The starting design was a 67-residue minibinder, modelled with a helix and a strand lying against a CarD-like/TRCF RNAP-interacting domain-containing protein from Anaerolineaceae. Every structure and binding change described here was predicted by computation, and none was observed in an experiment.

Target sequence: MSKTKEEKSSVMNKGSVNSKNKNDWVVHSYHGVSHIEGIDKKSLNGKEQTFFKMKTTELTYWLPVNSINASHIRKISSISILNKALVEIRKKPKTLGSDFRERKTIIQNGFSDGDIFVKAELIRDLNGRVAQHRDNIYEGKMLDDLKQQFAEEWAIANNCNQKEAQEILNRALITSESKLEMT

Starting binder: QILIRLPMRYAREVREIAKKHPEVDVEIIPLEPEEGEDPEDLSMIVELSSKDEEKMEAAARALRKLQ

Structure prediction before any mutation:
């Protein structure tokens, strides 16, 4: 029904999950959770090359087919691994330190690192910091993006919608935060 | 259509800008390193397109601030 569907066909492609097959999804260190839409050829600098058309919630990118097994691309984590990551998220947040430059480096590494446990621990620790230090806009934005990426991966692995995945993550973070408020 | 060249390390910021501009189609094409460029500091072309030129230009302005 709606003009929203037609006017937002690219937005629906950006925000729509059309496939339930986990094998059609990867996690790109820079672009995040991505769906493999298909294959096409493109000419770059006069050289024809074959690419996967990749789609995230927000945009489309082209991935050379020979890069699908590169170190910056990983498979969606298993349900077992994600449940273990969620256990880590529930733990008491650790300090990220007082030096913003060091925190910024830790945060940037968490986006680019392929290890889901590194991301999970960063989400936990940054959430704890943001809960107590709400004056840092950068850290708040980074936390929101990390949470979205985790929830997207969770939703694909568990075959649930994004809202359900976000609720599960947020409940784990509330548990984590409560451990900071102990008398 | 507007084309903006950025280092790949800005991919998160590009994603955030795309999120704020849902009327703009954002497409990323990777660039191979040219002679003399650091192969670990890859670049990308960010292609913007939209029927709404005003919103496309707003997204472009946000991206150019990353340069």
């Amino acid at each position: 029904m709606s003009k929203t569907k037609e006017e937002k066909s690219s937005v629906m492609n950006k925000g729509s999950v059309n496939s339930k097959n986990k094998n059609d999804w990867v996690v790109h260190s820079y672009h995040g959770v991505s769906h493999i839409e298909g294959i096409d050829k493109k000419s770059l600098n006069g050289k024809e090359q074959t690419f996967f058309k990749m789609k995230t919630t927000e945009l489309t990118y082209w991935l050379p087919v020979n890069s699908i097994n590169a170190s910056h691309i990983r498979k969606i984590s298993s349900i077992s691994i994600l449940n273990k990551a969620l256990v880590e998220i529930r733990k008491k947040p650790k300090t990220l330190g007082s030096d913003f430059r060091e925190r910024k480096t830790i945060i940037q590494n968490g986006f680019s690192d392929g290890d889901i446990f590194v991301k999970a621990e960063l989400i936990r620790d940054l959430n704890g910091r943001v809960a107590q230090h709400r004056d840092n806009i950068y850290e708040g934005k980074m936390l929101d993006d990390l949470k979205q990426q985790f929830a997207e991966e969770w939703a694909i692995a568990n075959n649930c919608n994004q809202k359900e995945a976000q609720e599960i993550l947020n409940r784990a973070l509330i548990t984590s935060e409560s451990k900071l408020e102990m008398t | 259509q507007i084309l903006i060249r950025l280092p790949m390390r800005y991919a998160r910021e590009v994603r955030e800008i795309a999120k704020k501009h849902p009327e703009v189609d954002v497409e990323i094409i990777p660039l191979e390193p040219e002679e003399g460029e650091d192969p670990e500091d890859l670049s990308m072309i960010v292609e913007l397109s939209s029927k709404d030129e005003e919103k496309m230009e707003a997204a472009a302005r946000a991206l150019r601030k990353l340069q």

The binder's second strand paired with a target strand, V26 and I28 making backbone hydrogen bonds along target T60 and W62. Nearby, the binder's M8 and A11 rested against target Y30. The first helix also presented a basic face, R12, R15 and K19, to a region containing the target's acidic E58 and D145. Each step made one substitution in the baseline, meaning the best design up to that point.

Step 1 was A18Q, at a first-helix alanine that lay against target E58. The sequence containing A18Q was predicted to bind the target far more loosely. No reliable bound arrangement emerged, so there were no new contacts to interpret. Glutamine may have been too large for the space alanine occupied.

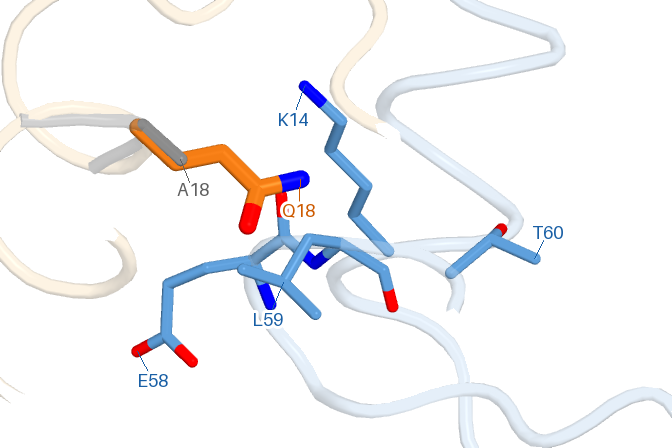
A18Q laid onto the earlier design's pose, with the old side chain gray, the new one orange and target K14, E58, L59 and T60 blue. The close-ups each come from a single predicted structure, whose polar contacts are dashed; the discussion ignores those that don't recur across predictions.

Step 2, D25Y, replaced a second-strand aspartate that had no lasting contact with the target. Relative to the baseline, D25Y seemed to strongly disfavor complex formation in the model. The variant could not be placed with confidence, and the contacts offered no explanation.

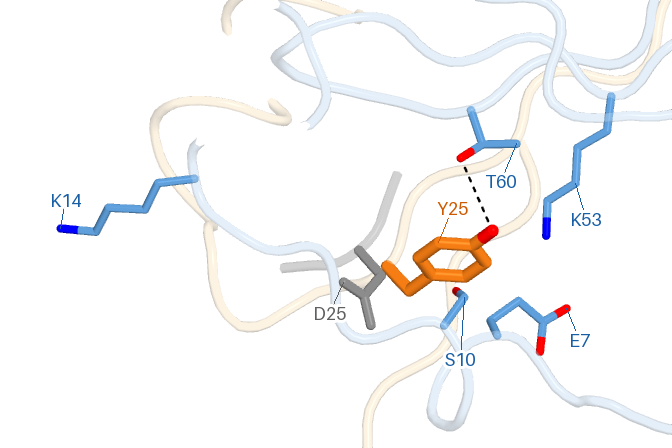
D25Y with target E7, S10, K14, K53 and T60.

Step 3, R15E, reversed a charge on the first helix. The arginine had hydrogen-bonded to the backbone of target Y30, leaned on E58 and formed a salt bridge with D145. With R15E applied, predicted binding was greatly reduced. The binder had no dependable pose, plausibly because the target's acidic residues repelled the glutamate.

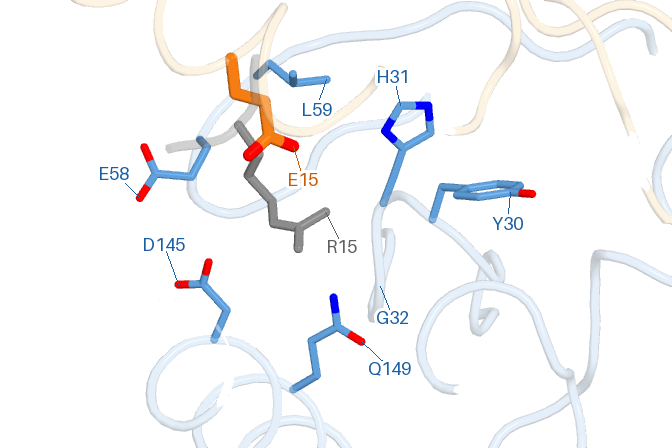
R15E among target residues including Y30, E58 and D145.

In step 4, E32M changed a loop glutamate that only grazed target Q49. The computed outcome was a loss of binding. Methionine found no stable partner, so it may have added exposed hydrophobic surface for no return.

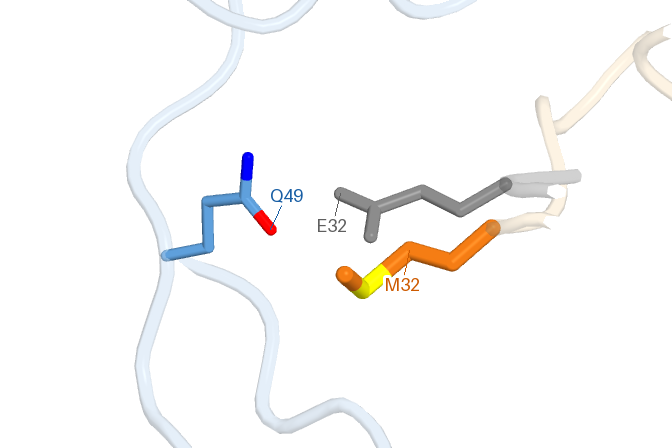
E32M beside target Q49.

Step 5, P22G, replaced a loop proline in marginal contact with target K14. The sequence containing it was expected to bind much more loosely. Glycine made no consistent contact, and the hydrogen bonds from binder R15 to target Y30 and from binder K19 to target Q148 disappeared, although R15 gained a salt bridge with target E58. Proline restricts a backbone while glycine frees it, so this loop may have helped position the helix.

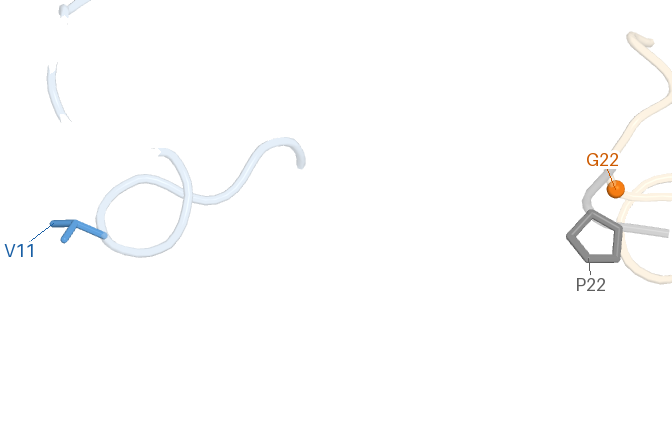
P22G with target V11.

Step 6 was E27M, at a second-strand glutamate that lay across target T60 and W62 and hydrogen-bonded to the latter. Compared with the baseline, E27M seemed to heavily disfavor the modelled complex. No trustworthy pose remained. Methionine is a poor hydrogen-bond partner, which suggested that polarity mattered here.

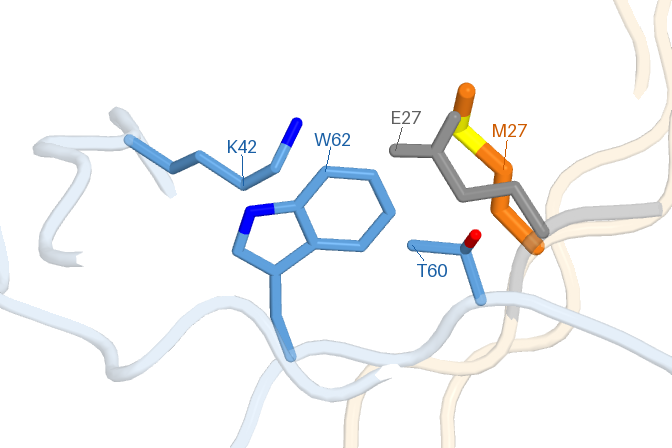
E27M with target K42, T60 and W62.

Step 7, M8A, shortened the loop methionine resting on target Y30. With M8A applied, binding was predicted to be reduced. Alanine kept no steady hold on the target, probably because it could not reach the tyrosine ring as the long, flexible methionine had.

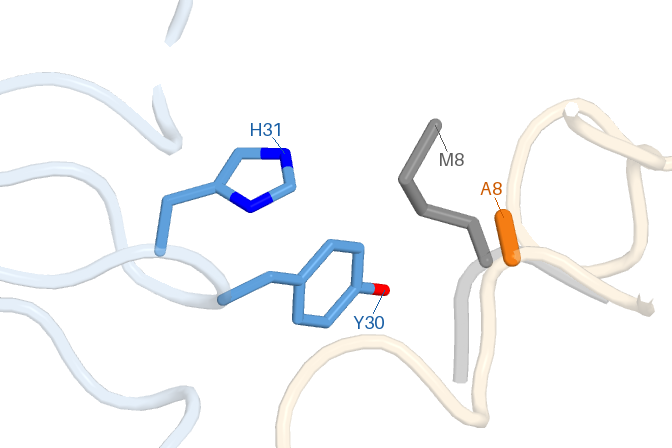
M8A beside target Y30 and H31.

Step 8, E27S, returned to the glutamate that touched target T60 and hydrogen-bonded to W62. The predicted outcome was a gain in binding, and E27S entered the baseline. Serine kept the hydrogen bond while giving up the packing, and neighboring binder I29 gained contact with target K42 and W62. Taken with E27M, this suggested that a small polar side chain preserved the bond while letting the strand settle closer.

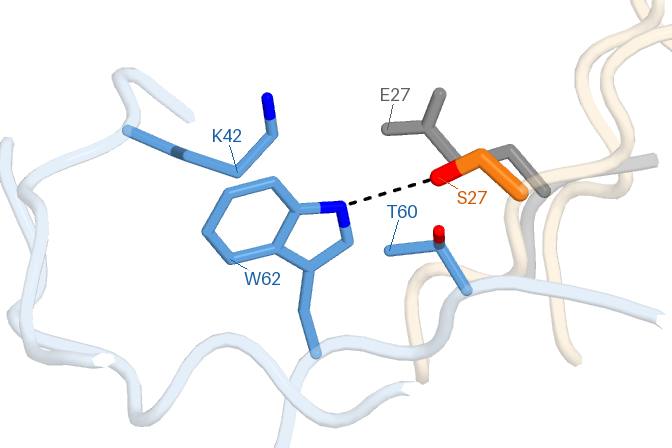
E27S with target K42, T60 and W62.

Step 9 added R12N to the E27S baseline, replacing a helix arginine that lay against target F111, M142 and D145. The sequence containing R12N bound more loosely in the prediction. Asparagine retained only the F111 contact, and binder A18 lost touch with target L59. Arginine's reach, and perhaps its charge near the aspartate, appeared to suit this patch.

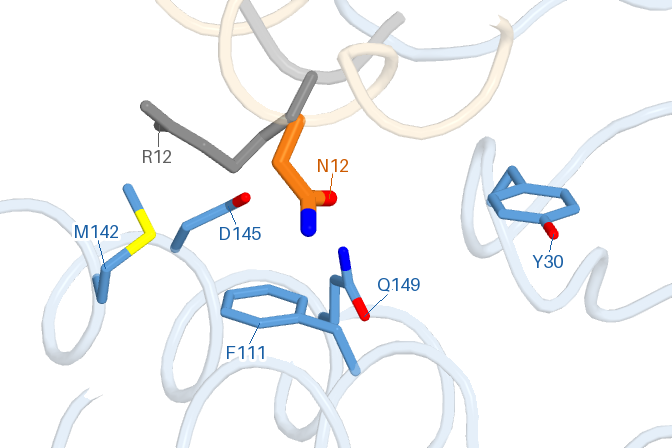
R12N among target residues including F111, M142 and D145.

In step 10, K19E replaced a helix lysine that touched target E58 and hydrogen-bonded to Q148. Relative to the baseline, K19E seemed to sharply disfavor predicted complex formation. The glutamate still sat against target E58, now putting like charges together, and the hydrogen bond was gone. Repulsion was the likely cause, echoing R15E.

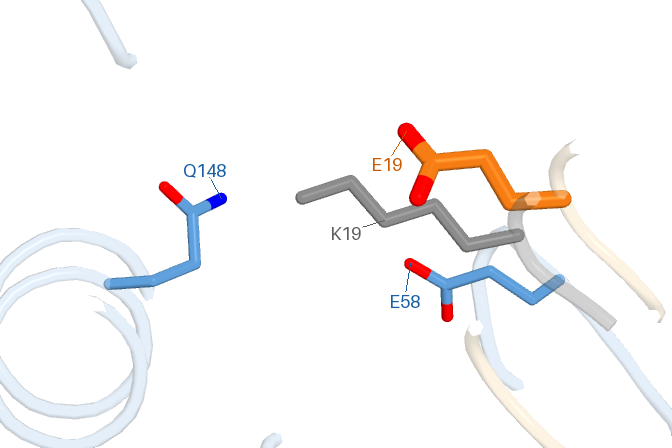
K19E with target E58 and Q148.

Step 11, P30D, changed a second-strand proline nestled against target F51, W62 and P64. With P30D applied, modelled binding was enhanced, making E27S+P30D the baseline. The aspartate hydrogen-bonded to target H28 and H31, touched L63 and paired its backbone with W62. Proline lacks a backbone amide hydrogen, so replacing it may have extended the strand pairing while the carboxylate engaged the histidines.

The binder also shifted. Its R15 and K19 formed salt bridges with target E58, and R15 gained contact with target L59 while losing its bridge to D145. Binder A18 came away from target E58 and L59.

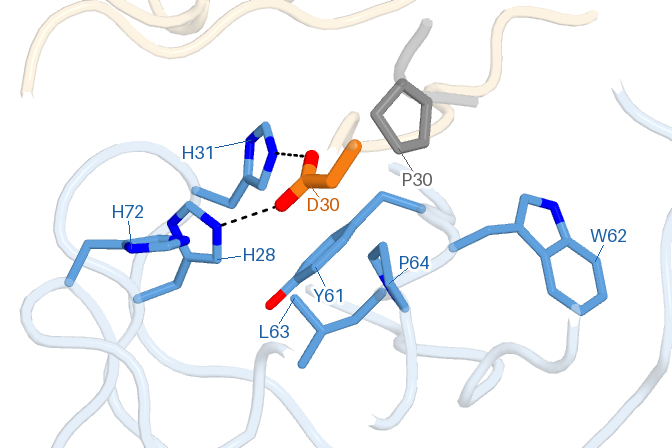
P30D among target residues including H28, H31, W62 and L63.

Step 12 was I28L, at the strand isoleucine that fitted against target H31, L59 and Y61 and shared backbone hydrogen bonds with T60 and W62. The computed outcome was no real change in binding, so isoleucine stayed. Leucine kept all but the H31 contact, while a salt bridge between binder E47 and target K42 was lost. The remaining hydrophobic contact and strand pairing apparently sufficed.

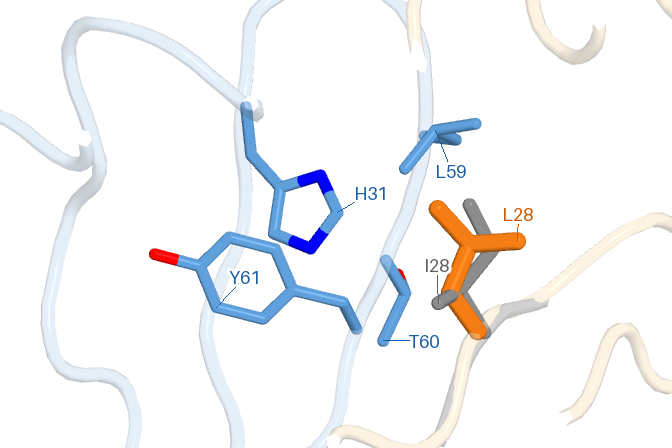
I28L with target H31, L59, T60 and Y61.

Step 13, E13F, replaced a first-helix glutamate with no persistent target contact. The sequence containing E13F was predicted to bind about as tightly, and it was not carried forward. Phenylalanine did not engage the target either, which probably explained the indifference. Elsewhere, binder M8, R9 and E32 picked up contacts with target H28, Y30 and Q49, respectively, while binder R12 lost a salt bridge with target D145.

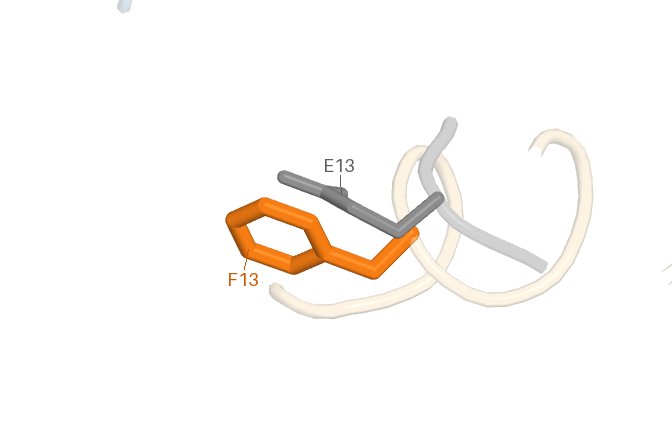
E13F, with no target residue near enough to draw.

In step 14, R15M replaced the helix arginine that now hydrogen-bonded to the backbone of target Y30, lay against E58 and L59, and formed a salt bridge with E58. R15M seemed to leave modelled complex formation unaffected, and the baseline stood. Methionine kept the packing without the polar bonds. Binder E16 gained a salt bridge with target K141, which also came close to the like-charged binder K19. In this pose a long neutral side chain appeared adequate, so the earlier R15E result may have owed more to adding negative charge than to removing arginine.

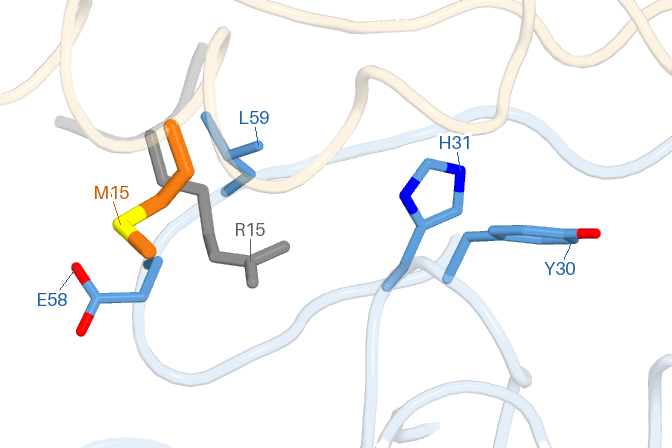
R15M with target Y30, H31, E58 and L59.

Step 15, I28F, put an aromatic ring in place of the strand isoleucine touching target H31, L59 and Y61. With I28F applied, binding was expected to be maintained, and the baseline again stayed. Phenylalanine preserved those contacts and the backbone pairing, while binder E16 and K19 approached target K141 as in the previous step. The site seemed to accept hydrophobic side chains of several shapes.

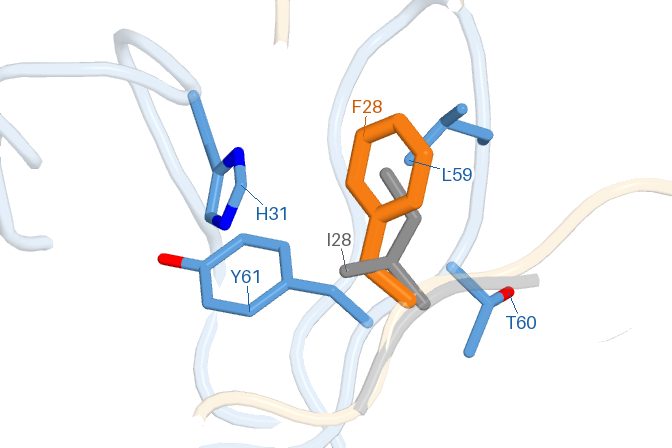
I28F with target H31, L59, T60 and Y61.

Step 16, E34K, reversed the charge of a loop residue with no regular target partner. The predicted outcome was no real change in binding, and the substitution was not kept. Lysine also found no partner, presumably sitting too far away for its charge to matter.

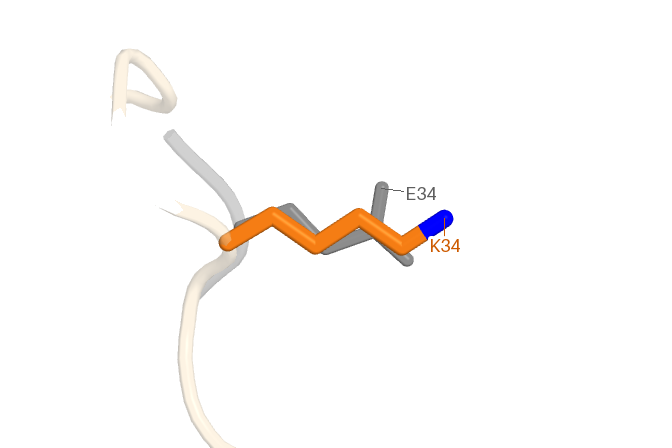
E34K, with no target residue within drawing range.

The best design overall was E27S+P30D, predicted to bind far better than the start and modelled with a confident interface.

Final binder: QILIRLPMRYAREVREIAKKHPEVDVSIIDLEPEEGEDPEDLSMIVELSSKDEEKMEAAARALRKLQ

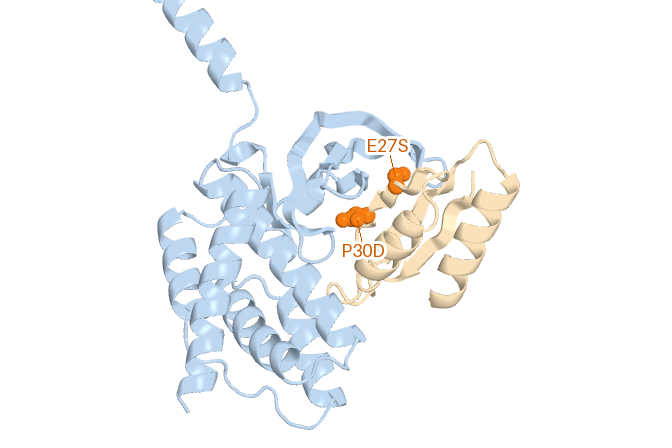
The final complex, with the target pale blue, the binder pale orange and the E27S+P30D side chains as orange spheres.

Against this target, the predictions favored a binder strand paired with target T60 and W62. On that strand, position 28 suited a hydrophobic side chain, with isoleucine, leucine and phenylalanine faring alike, and I29 covered target K42, L44, F51 and W62. Small, polar serine was preferred at binder position 27, and aspartate at 30 supplied both backbone pairing and hydrogen bonds to target H28 and H31.

Around the binder's first helix, the predictions favored methionine at 8 against target Y30, a long basic side chain at 12 near target M142 and D145, arginine or methionine at 15, and lysine at 19 beside target E58. They argued against acidic residues at binder positions 15 and 19 and against shortening 8 or 12. In the starting design they also disfavored glutamine at 18, glycine at 22, tyrosine at 25 and methionine at 27 or 32, so even positions with little target contact were not always free to change.